The surface that the nanobody covered on this archaeal cysteine-rich domain-containing protein was largely helical. Leucine, isoleucine, valine, methionine and phenylalanine side chains formed a broad nonpolar patch, bordered by lysines and glutamates and adjoined by the loop at the end of the chain.

The target had the sequence: MDEEPDYDGSVSVIHPLEVIEAKLQEIKAAVKKPLGKKYAAYYGCLLLRPKEIAIDEYENPSIMERLIEALGGSVVNFPLKNECCGSYNVASNKEAVVDANYRIITNARRNGADAIVTSCPLCHFNLKEMQKEVKKVHPEFAGLPVYYFSELMVEAFGIEMEG

The starting nanobody had the sequence: QVKLEESGGGSVQTGGSLRLTCAASGRTSGIELEGWFRQAPGKEREFVSGIILLNGRTGYADSVKGRFTISRDNAKNTVDLQMNSLKPEDTAIYYCAAFTLSDGSYGEDAGLYWGQGTQVTVSS

A model of the two together, with the target as the first chain:
């Protein structure tokens, strides 16, 4: 039994946003090269989210946007941030995956993003790799760089990644 | 909820080597980035080297490239910094750091965690 709280009729309230913001201040303090660009934070659908993001609400998560801002970046309005990228449909319908990636990336770009940031390894791989297939179907497709959030942290801390 | 403990610091002459180890304990499954910062007297803390757990990619500050190597042992939850060809300018307190967006209870685990620091002194 890890703890036995004593209830005395009073409650110490620590809002989740206050806890998150305090921890983000330490990240801000570590920043050497503020990112300076506009990002679309992409969460994908619930089935693909890492459990490490569980502190956010499923339908309107905000932790990556707050991280991006702590690193000196700006976040754009991204209506499709919870749209499934279709990676789980690879065996059944490649055209549906291409269409989903086209819609997601085009939406981010139209809302002013310079790049998409993900916290899901499968989404990261799928959004990054499917763009060449999207271009074949939609020649006008411009695309966007796709980063995993930890890659941005390292760059903001002032070093370039190798390998 | 994440605890980091450094070891391996000490004193060495110019050109020598040291190996720092950072052991992580507690709720470590959500760690996404680990690395080393250092702080010399009167200077700001600077990021020295990091490793991204997703793909194993590593990075180094220009001042240590070619001399320092970061590595991770996933089974032991340790991150090592092998420091070769040490210079007096490398003298600093070295801090292990880990970042997590942990799936811990109610989100209180998320953030950047620090060890207590280990002194590295490089004499002329």
């Amino acid at each position: 039994m890890d703890e036995e709280p004593d209830y005395d009729g009073s409650v110490s309230v620590i809002h989740p946003l206050e806890v998150i913001e305090a921890k983000l201040q330490e990240i801000k303090a570590a920043v050497k090269k503020p990112l300076g660009k506009k990002y679309a934070a992409y969460y994908g659908c619930l089935l693909l989210r890492p459990k490490e993001i569980a502190i956010d609400e499923y339908e309107n998560p905000s932790i990556m946007e707050r991280l991006i801002e702590a690193l000196g970046g700006s976040v754009v309005n991204f209506p499709l941030k919870n749209e499934c990228c279709g990676s789980y449909n690879v065996a059944s319908n490649k055209e549906a995956v291409v269409d989903a990636n086209y819609r997601i990336i085009t939406n981010a770009r139209r809302n002013g993003a310079d790049a998409i940031v993900t916290s899901c390894p499968l989404c990261h791989f799928n959004l990054k790799e499917m763009q060449k297939e999207v271009k074949k179907v939609h020649p006008e497709f411009a695309g966007l760089p796709v980063y995993y959030f930890s890659e941005l942290m390292v760059e903001a801390f002032g070093i370039e990644m190798e390998g | 909820q994440v605890k980091l403990e450094e070891s391996g610091g000490g004193s060495v002459q110019t050109g020598g080597s040291l190996r720092l180890t950072c052991a992580a304990s507690g709720r470590t499954s959500g760690i996404e980035l680990e690395g080393w910062f250092r702080q010399a007297p009167g200077k700001e803390r600077e990021f020295v080297s990091g490793i991204i757990l997703l793909n194993g990619r590593t990075g180094y500050a220009d001042s240590v490239k070619g001399r320092f190597t970061i590595s991770r042992d996933n089974a032991k939850n340790t991150v090592d910094l092998q420091m070769n060809s040490l210079k007096p300018e490398d003298t600093a307190i070295y801090y292990c750091a880990a970042f997590t967006l942990s799936d811990g209870s109610y989100g209180e685990d998320a953030g950047l965690y620090w060890g207590q620091g280990t002194q590295v002194t490089v004499s002329s």

Nothing was tested at the bench; all structures and effects on binding were a model's predictions. Residues were numbered sequentially along each chain, not by an antibody scheme. A script made each variant by editing the parent sequence, meaning the best binder up to that point. At the outset, all three of the binder's recognition loops (CDR1, CDR2 and CDR3) touched the target, as did part of its framework.

The first variant combined E to W at position 32, in CDR1, with R to L at position 57, in CDR2. E32 had rested against target Y148 and F149. R57 had formed a salt bridge with target E151, lain against M161 and G163, and hydrogen-bonded to the backbone of E162. The pair was predicted to destabilize the complex severely, and no reliable binding arrangement emerged. Leucine could supply neither of the arginine's polar interactions, and tryptophan may have been too bulky, but the two effects could not be separated.

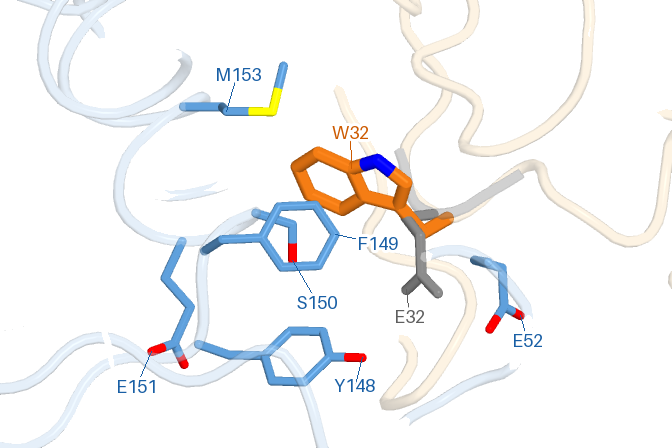
E to W at position 32 is shown near target Y148 and F149, with the variant laid onto the parent's pose, the old side chain gray, the new one orange and target residues blue. In every panel, a dashed line is a polar contact in that particular model; the description keeps to bonds found in a majority of the models.

The edit D to I at position 103 replaced a CDR3 aspartate that had no steady partner on the target. It was expected to reduce affinity. The isoleucine only grazed target E52 and S119, which suggested that in this setting a nonpolar group had been added with little opportunity for burial.

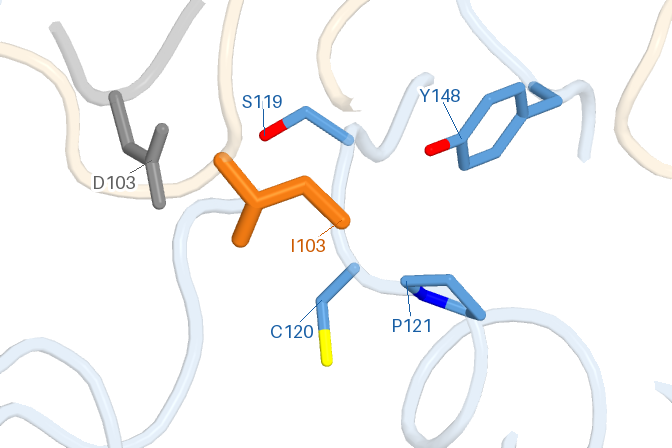
D to I at position 103 is shown near target S119, P121 and Y148, with the parent laid onto the variant's pose.

In CDR2, T to S at position 58 removed a methyl group from a residue whose backbone hydrogen-bonded to the backbone of target E162. Predicted affinity was essentially unchanged, and the parent sequence was retained. The serine made only a glancing contact with target M161, so the threonine's methyl group appeared to contribute little.

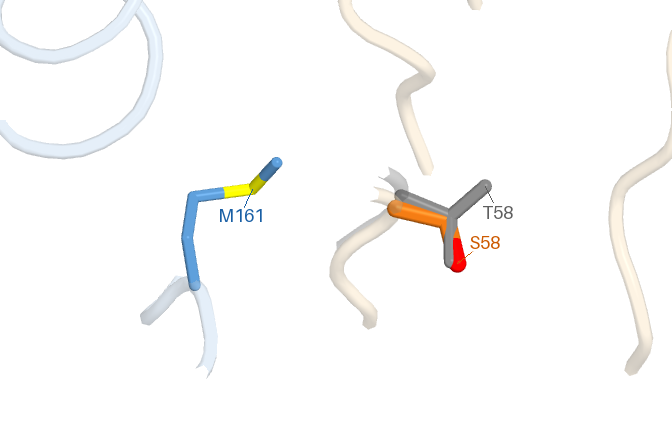
T to S at position 58 is shown beside target M161.

Another variant carried E to N at position 32, A to S at position 110 and L to R at position 112. E32 had lain against target Y148 and F149, the backbone of A110 had hydrogen-bonded to target K23, and L112 had covered target I27. Together the edits were expected to reduce affinity greatly, and the binder could not be placed with confidence. Putting a charge against an isoleucine was one plausible cause, although none of the three edits was tried alone.

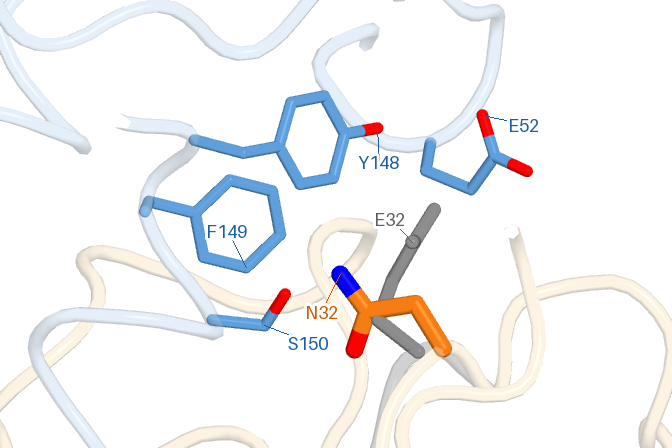
E to N at position 32 is shown near target Y148, F149 and S150, with the variant laid onto the parent's pose.

S to V at position 29, L to I at position 33 and D to S at position 103 were then made together. Of the original residues, only L33 had steady contacts, with target M153, V154 and F157. This set was predicted to destabilize the complex strongly, leaving no dependable model of the interface. Isoleucine's branch next to the backbone might have fitted that nonpolar patch poorly, but the other edits could also have contributed.

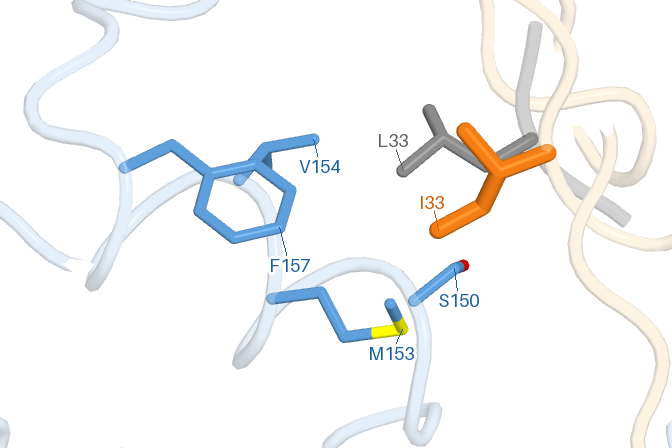
L to I at position 33 is shown with target M153, V154 and F157.

Two neighbors in CDR2 were changed by T to E at position 58 and G to R at position 59. T58 had made its backbone hydrogen bond to target E162, while G59 had lightly brushed the target from I159 to E162. A large loss of affinity was expected, and the binder's position became uncertain. The arginine may have lacked room beside the target's terminal loop, and the new glutamate may have been repelled by the acidic residues there.

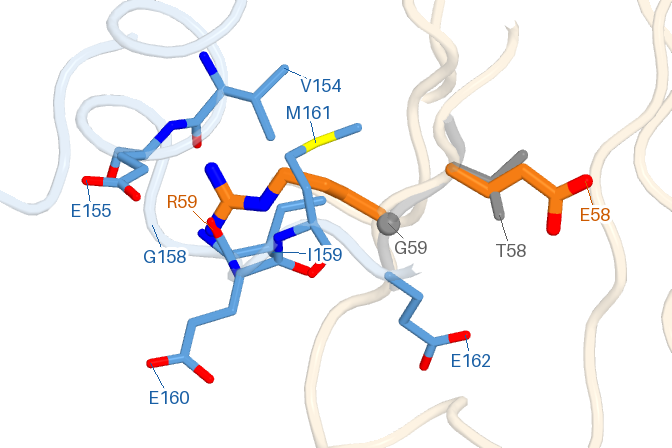
T to E at position 58 and G to R at position 59 are shown near target I159 through E162, with the variant laid onto the parent's pose.

The single edit R to I at position 57 replaced the arginine that paired with target E151 and reached along M161, E162 and G163. It was predicted to destabilize the complex greatly, and no convincing bound structure remained. Here the effect belonged to one position. A short nonpolar side chain probably could not make up for the arginine's reach, charge and hydrogen bonding.

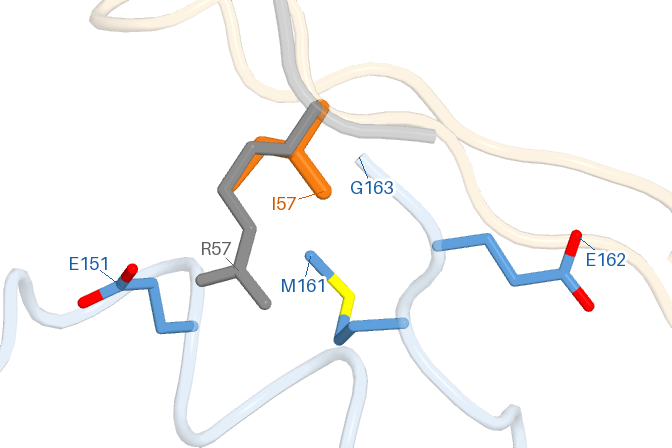
R to I at position 57 is shown with target E151, M161, E162 and G163.

In CDR3, Y to R at position 106 was paired with G to Y at position 111. Y106 had only skimmed target I55, and G111 had been in similarly faint contact with target K23. The variant was expected to enhance affinity and became the parent sequence. R106 lay against target E52 and formed a salt bridge with it, while Y111 settled against target K23, whose long aliphatic stem offered a suitable surface for an aromatic ring. Either new interaction, or both, could have accounted for the gain.

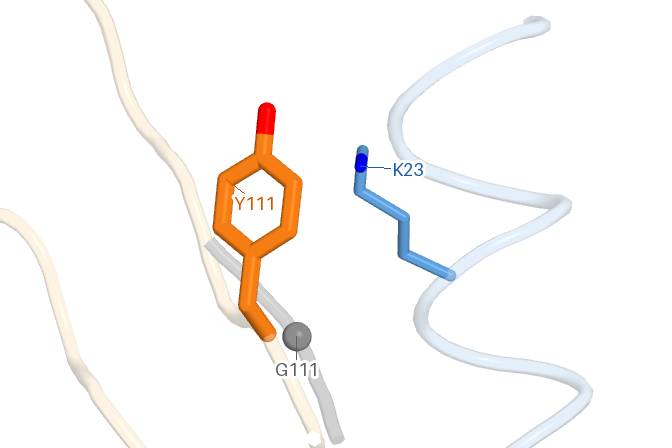
G to Y at position 111 is shown beside target K23.

On this background, L to Y at position 54 enlarged a CDR2 residue that had rested on target P121 and Y148. The predicted stability of the complex stayed about the same, and the edit was not kept. The tyrosine preserved both contacts and also reached target H124, with which it formed a hydrogen bond. That bond may only have repaid the cost of taking polar groups out of water.

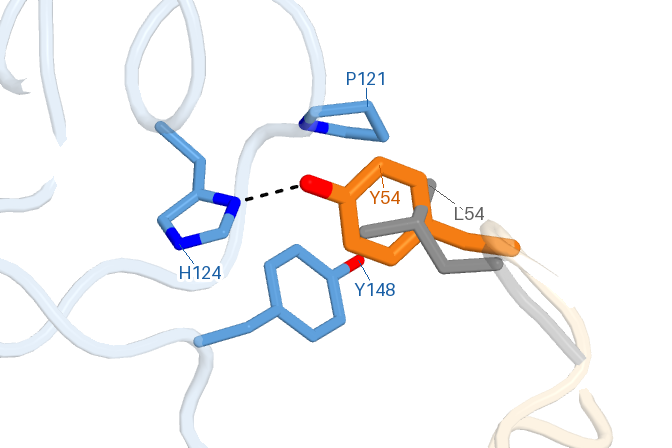
L to Y at position 54 is shown with target P121, H124 and Y148.

The next variant joined R to W at position 57, D to V at position 109 and Y to D at position 111. In the parent sequence, R57 had engaged target E151, M161 and the backbone of G163. Y111 had leaned on target K23, which D109 had scarcely reached. These edits were expected to reduce affinity sharply, and no trustworthy placement was found. The result agreed with the earlier replacements of R57, although loss of the ring at position 111 or the change at 109 could have shared the responsibility.

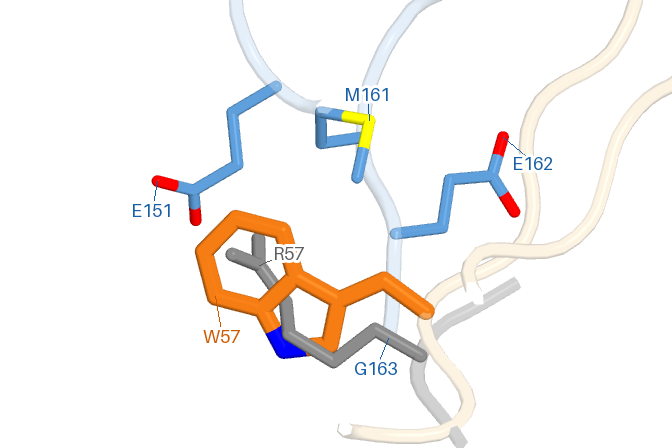
R to W at position 57 is shown with target E151, M161, E162 and G163.

D to I at position 109, made alone, replaced the aspartate that lay at the edge of contact with target K23. It was predicted to destabilize the complex. The isoleucine merely brushed target I63. Elsewhere, binder E46 gained a salt bridge with target K32, and binder R57 a hydrogen bond to the backbone of target E162. These gains apparently did not offset trading a negative charge near a lysine for a poorly buried nonpolar group.

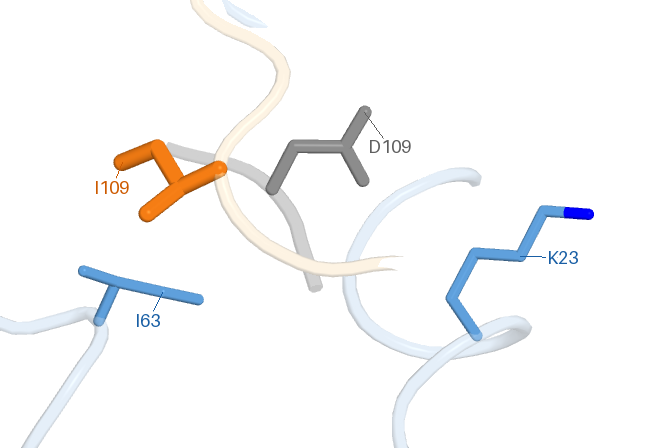
D to I at position 109 is shown with target K23 and I63.

D to I at position 103 was then tried again, now in the parent sequence carrying R106 and Y111, where the aspartate had made marginal contacts with target P50 and Y58. This time it was expected to enhance affinity, and it was carried forward. I103 nestled against target Y43, I63 and M64, a nonpolar cluster well suited to it, and binder R57 gained the hydrogen bond to the backbone of target E162. The same edit had been unfavorable in the starting nanobody, so its value depended on the changes at positions 106 and 111. They had perhaps altered how CDR3 lay and brought the cluster within reach.

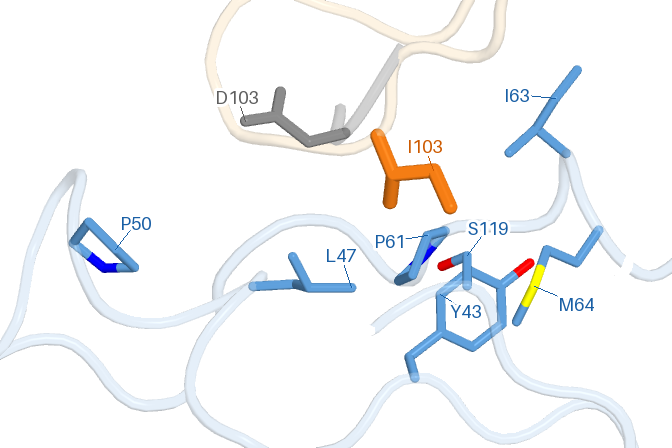
D to I at position 103 is shown among target Y43, P50, I63 and M64.

Three edits followed in one variant: I to L at position 52, L to Y at position 54 and A to V at position 110. I52 had contacted target S150, E151, V154 and M161, L54 had rested on target P121 and Y148, and A110 by then lay against target I63. The combination was predicted to stabilize the complex, and all three edits entered the parent sequence.

Binder L52 kept its predecessor's partners except target V154. Y54 retained the leucine's contacts and hydrogen-bonded to target E151, and V110 touched target L24 as well as I63. Binder L33 regained contact with target M153, while binder D109 ceased to pack against target K23. Because the tyrosine alone had made little difference in an earlier parent, the benefit might have come from the valine's extra nonpolar contact or from the edits acting together, but no variant isolated the source.

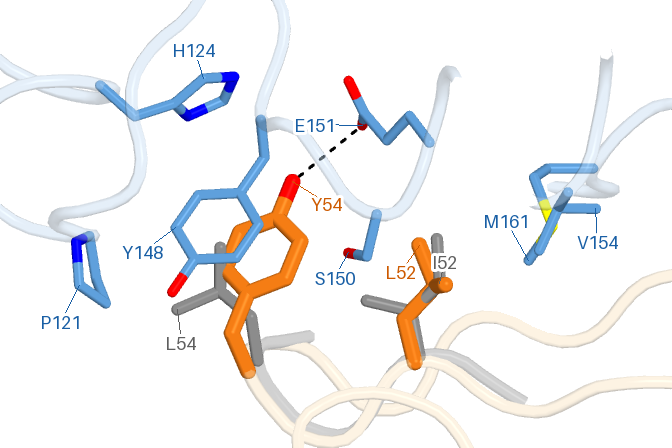
I to L at position 52 and L to Y at position 54 are shown with target P121, Y148, S150, E151 and M161.

Y to S at position 54 was combined with G to D at position 107. The tyrosine had covered target P121 and Y148 and bonded to E151, whereas the glycine had just grazed target E59. The variant was expected to reduce affinity markedly. Neither new residue held a steady contact, and the binder shifted, separating its L33, Y111 and L112 from target M153, K23 and I27, respectively. Serine was probably too small to fill the space that leucine or tyrosine had occupied. The aspartate might also have restricted the loop or been repelled by target E59.

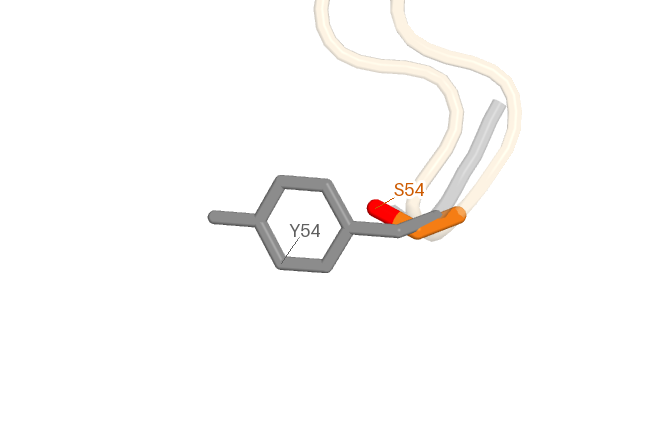
Y to S at position 54 is shown with the parent laid onto the variant's pose and no target residue near enough to be drawn.

G to Q at position 59 added a side chain where the binder had passed lightly over target I159 through E162. A severe destabilization of the complex was predicted, with no well-defined binding mode. Since a neutral residue was enough to do this, crowding or loss of glycine's backbone freedom seemed the likely cause, and either would also have fitted the earlier arginine at this position.

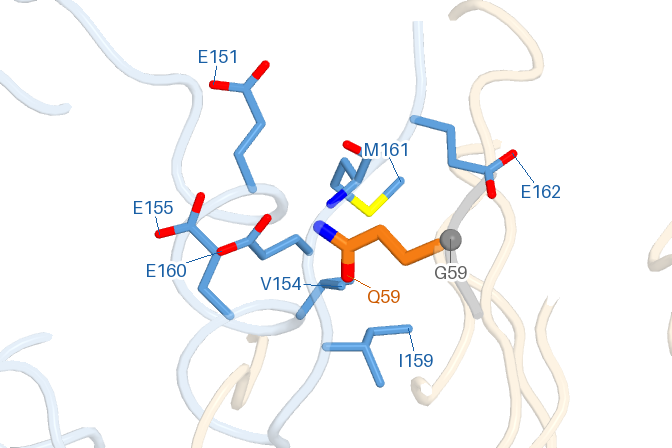
G to Q at position 59 is shown near target V154 and I159 through E162, with the variant laid onto the parent's pose.

E to V at position 108 altered a CDR3 glutamate that had come to lie against target P61 and I63, hydrogen-bonding to the backbone of S62 and I63. The edit was expected to reduce affinity greatly. Valine kept only the contact with target I63, and new packing between binder Y54 and target E151 did not compensate. The carboxylate had probably anchored the loop by accepting hydrogen bonds from backbone amides, which a hydrocarbon side chain could not do.

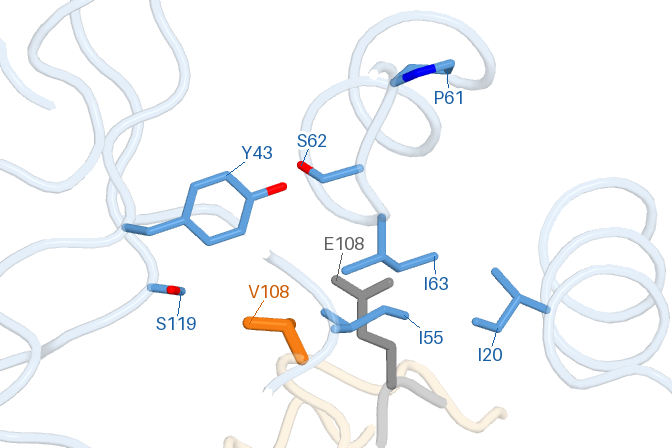
E to V at position 108 is shown with target P61, S62 and I63.

Also in CDR3, F to R at position 99 was made along with L to H at position 101. F99 had sat among target I27, L67, F149 and M153, and L101 against target I63 and F149. The two edits were predicted to destabilize the complex profoundly, and the binder had no credible position on the target. Charged or polar groups were presumably costly to bury in so nonpolar a site, though their separate contributions were unknown.

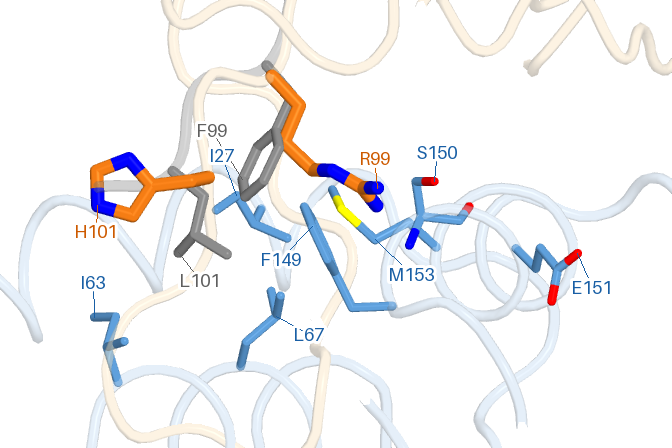
F to R at position 99 and L to H at position 101 are shown near target I27, I63, L67, F149 and M153, with the variant laid onto the parent's pose.

G to H at position 50 placed a ring on a CDR2 residue that had made only slight contact with target I159 and M161. It was expected to reduce affinity steeply, and the bound arrangement could not be modelled reliably. As at position 59, the glycine's sparse contacts may have concealed a tight space with no room for a large side chain.

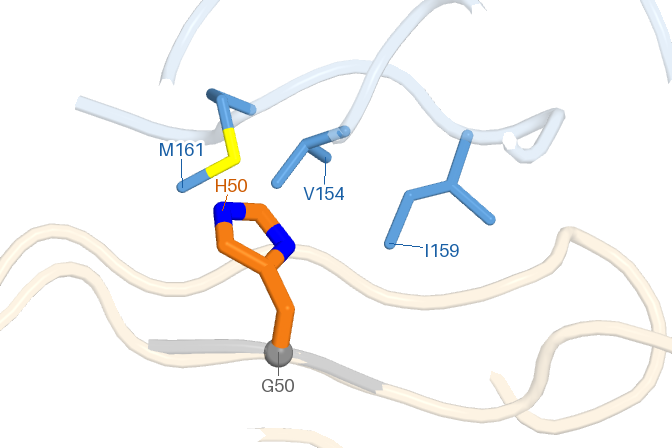
G to H at position 50 is shown near target V154, I159 and M161, with the variant laid onto the parent's pose.

The best design overall differed from the start by carrying L52, Y54, I103, R106, V110 and Y111. Together these edits were expected to enhance affinity greatly, and the interface was modelled with confidence.

Its sequence was: QVKLEESGGGSVQTGGSLRLTCAASGRTSGIELEGWFRQAPGKEREFVSGILLYNGRTGYADSVKGRFTISRDNAKNTVDLQMNSLKPEDTAIYYCAAFTLSIGSRGEDVYLYWGQGTQVTVSS

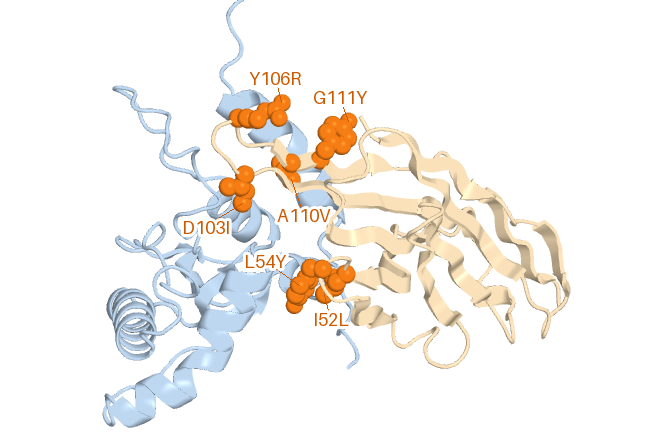
The whole final complex is shown with the target pale blue, the binder pale orange and the side chains that differ from the start as orange spheres.

Taken together, the predictions favored a binder that covered the target's helices with nonpolar side chains. Binder L33, F99, L101 and L112, with framework F37 and F47, lay over the patch around target I27, I63, F149, M153, V154 and F157. Binder I103 and V110 extended that cover toward target Y43, M64 and L24, although I103 helped only once R106 and Y111 were present. Of that pair, Y111 still lay against target K23 in the final model, whereas the salt bridge of R106 was no longer evident. Binder position 52 accommodated isoleucine or leucine, and position 54 leucine or tyrosine.

Around this center, the predictions favored two polar anchors: binder R57 for target E151 and the terminal backbone, and binder E108 for the backbone of target S62 and I63. They also preferred aspartate to isoleucine at position 109, where it formed a salt bridge with target K23 in the final model, and glycine to the larger residues tried at positions 50 and 59. They argued against making these polar residues nonpolar or enlarging those glycines. Less conclusively, because the edits came in groups, they argued against replacing binder E32, shrinking position 54 or introducing charge into the nonpolar center.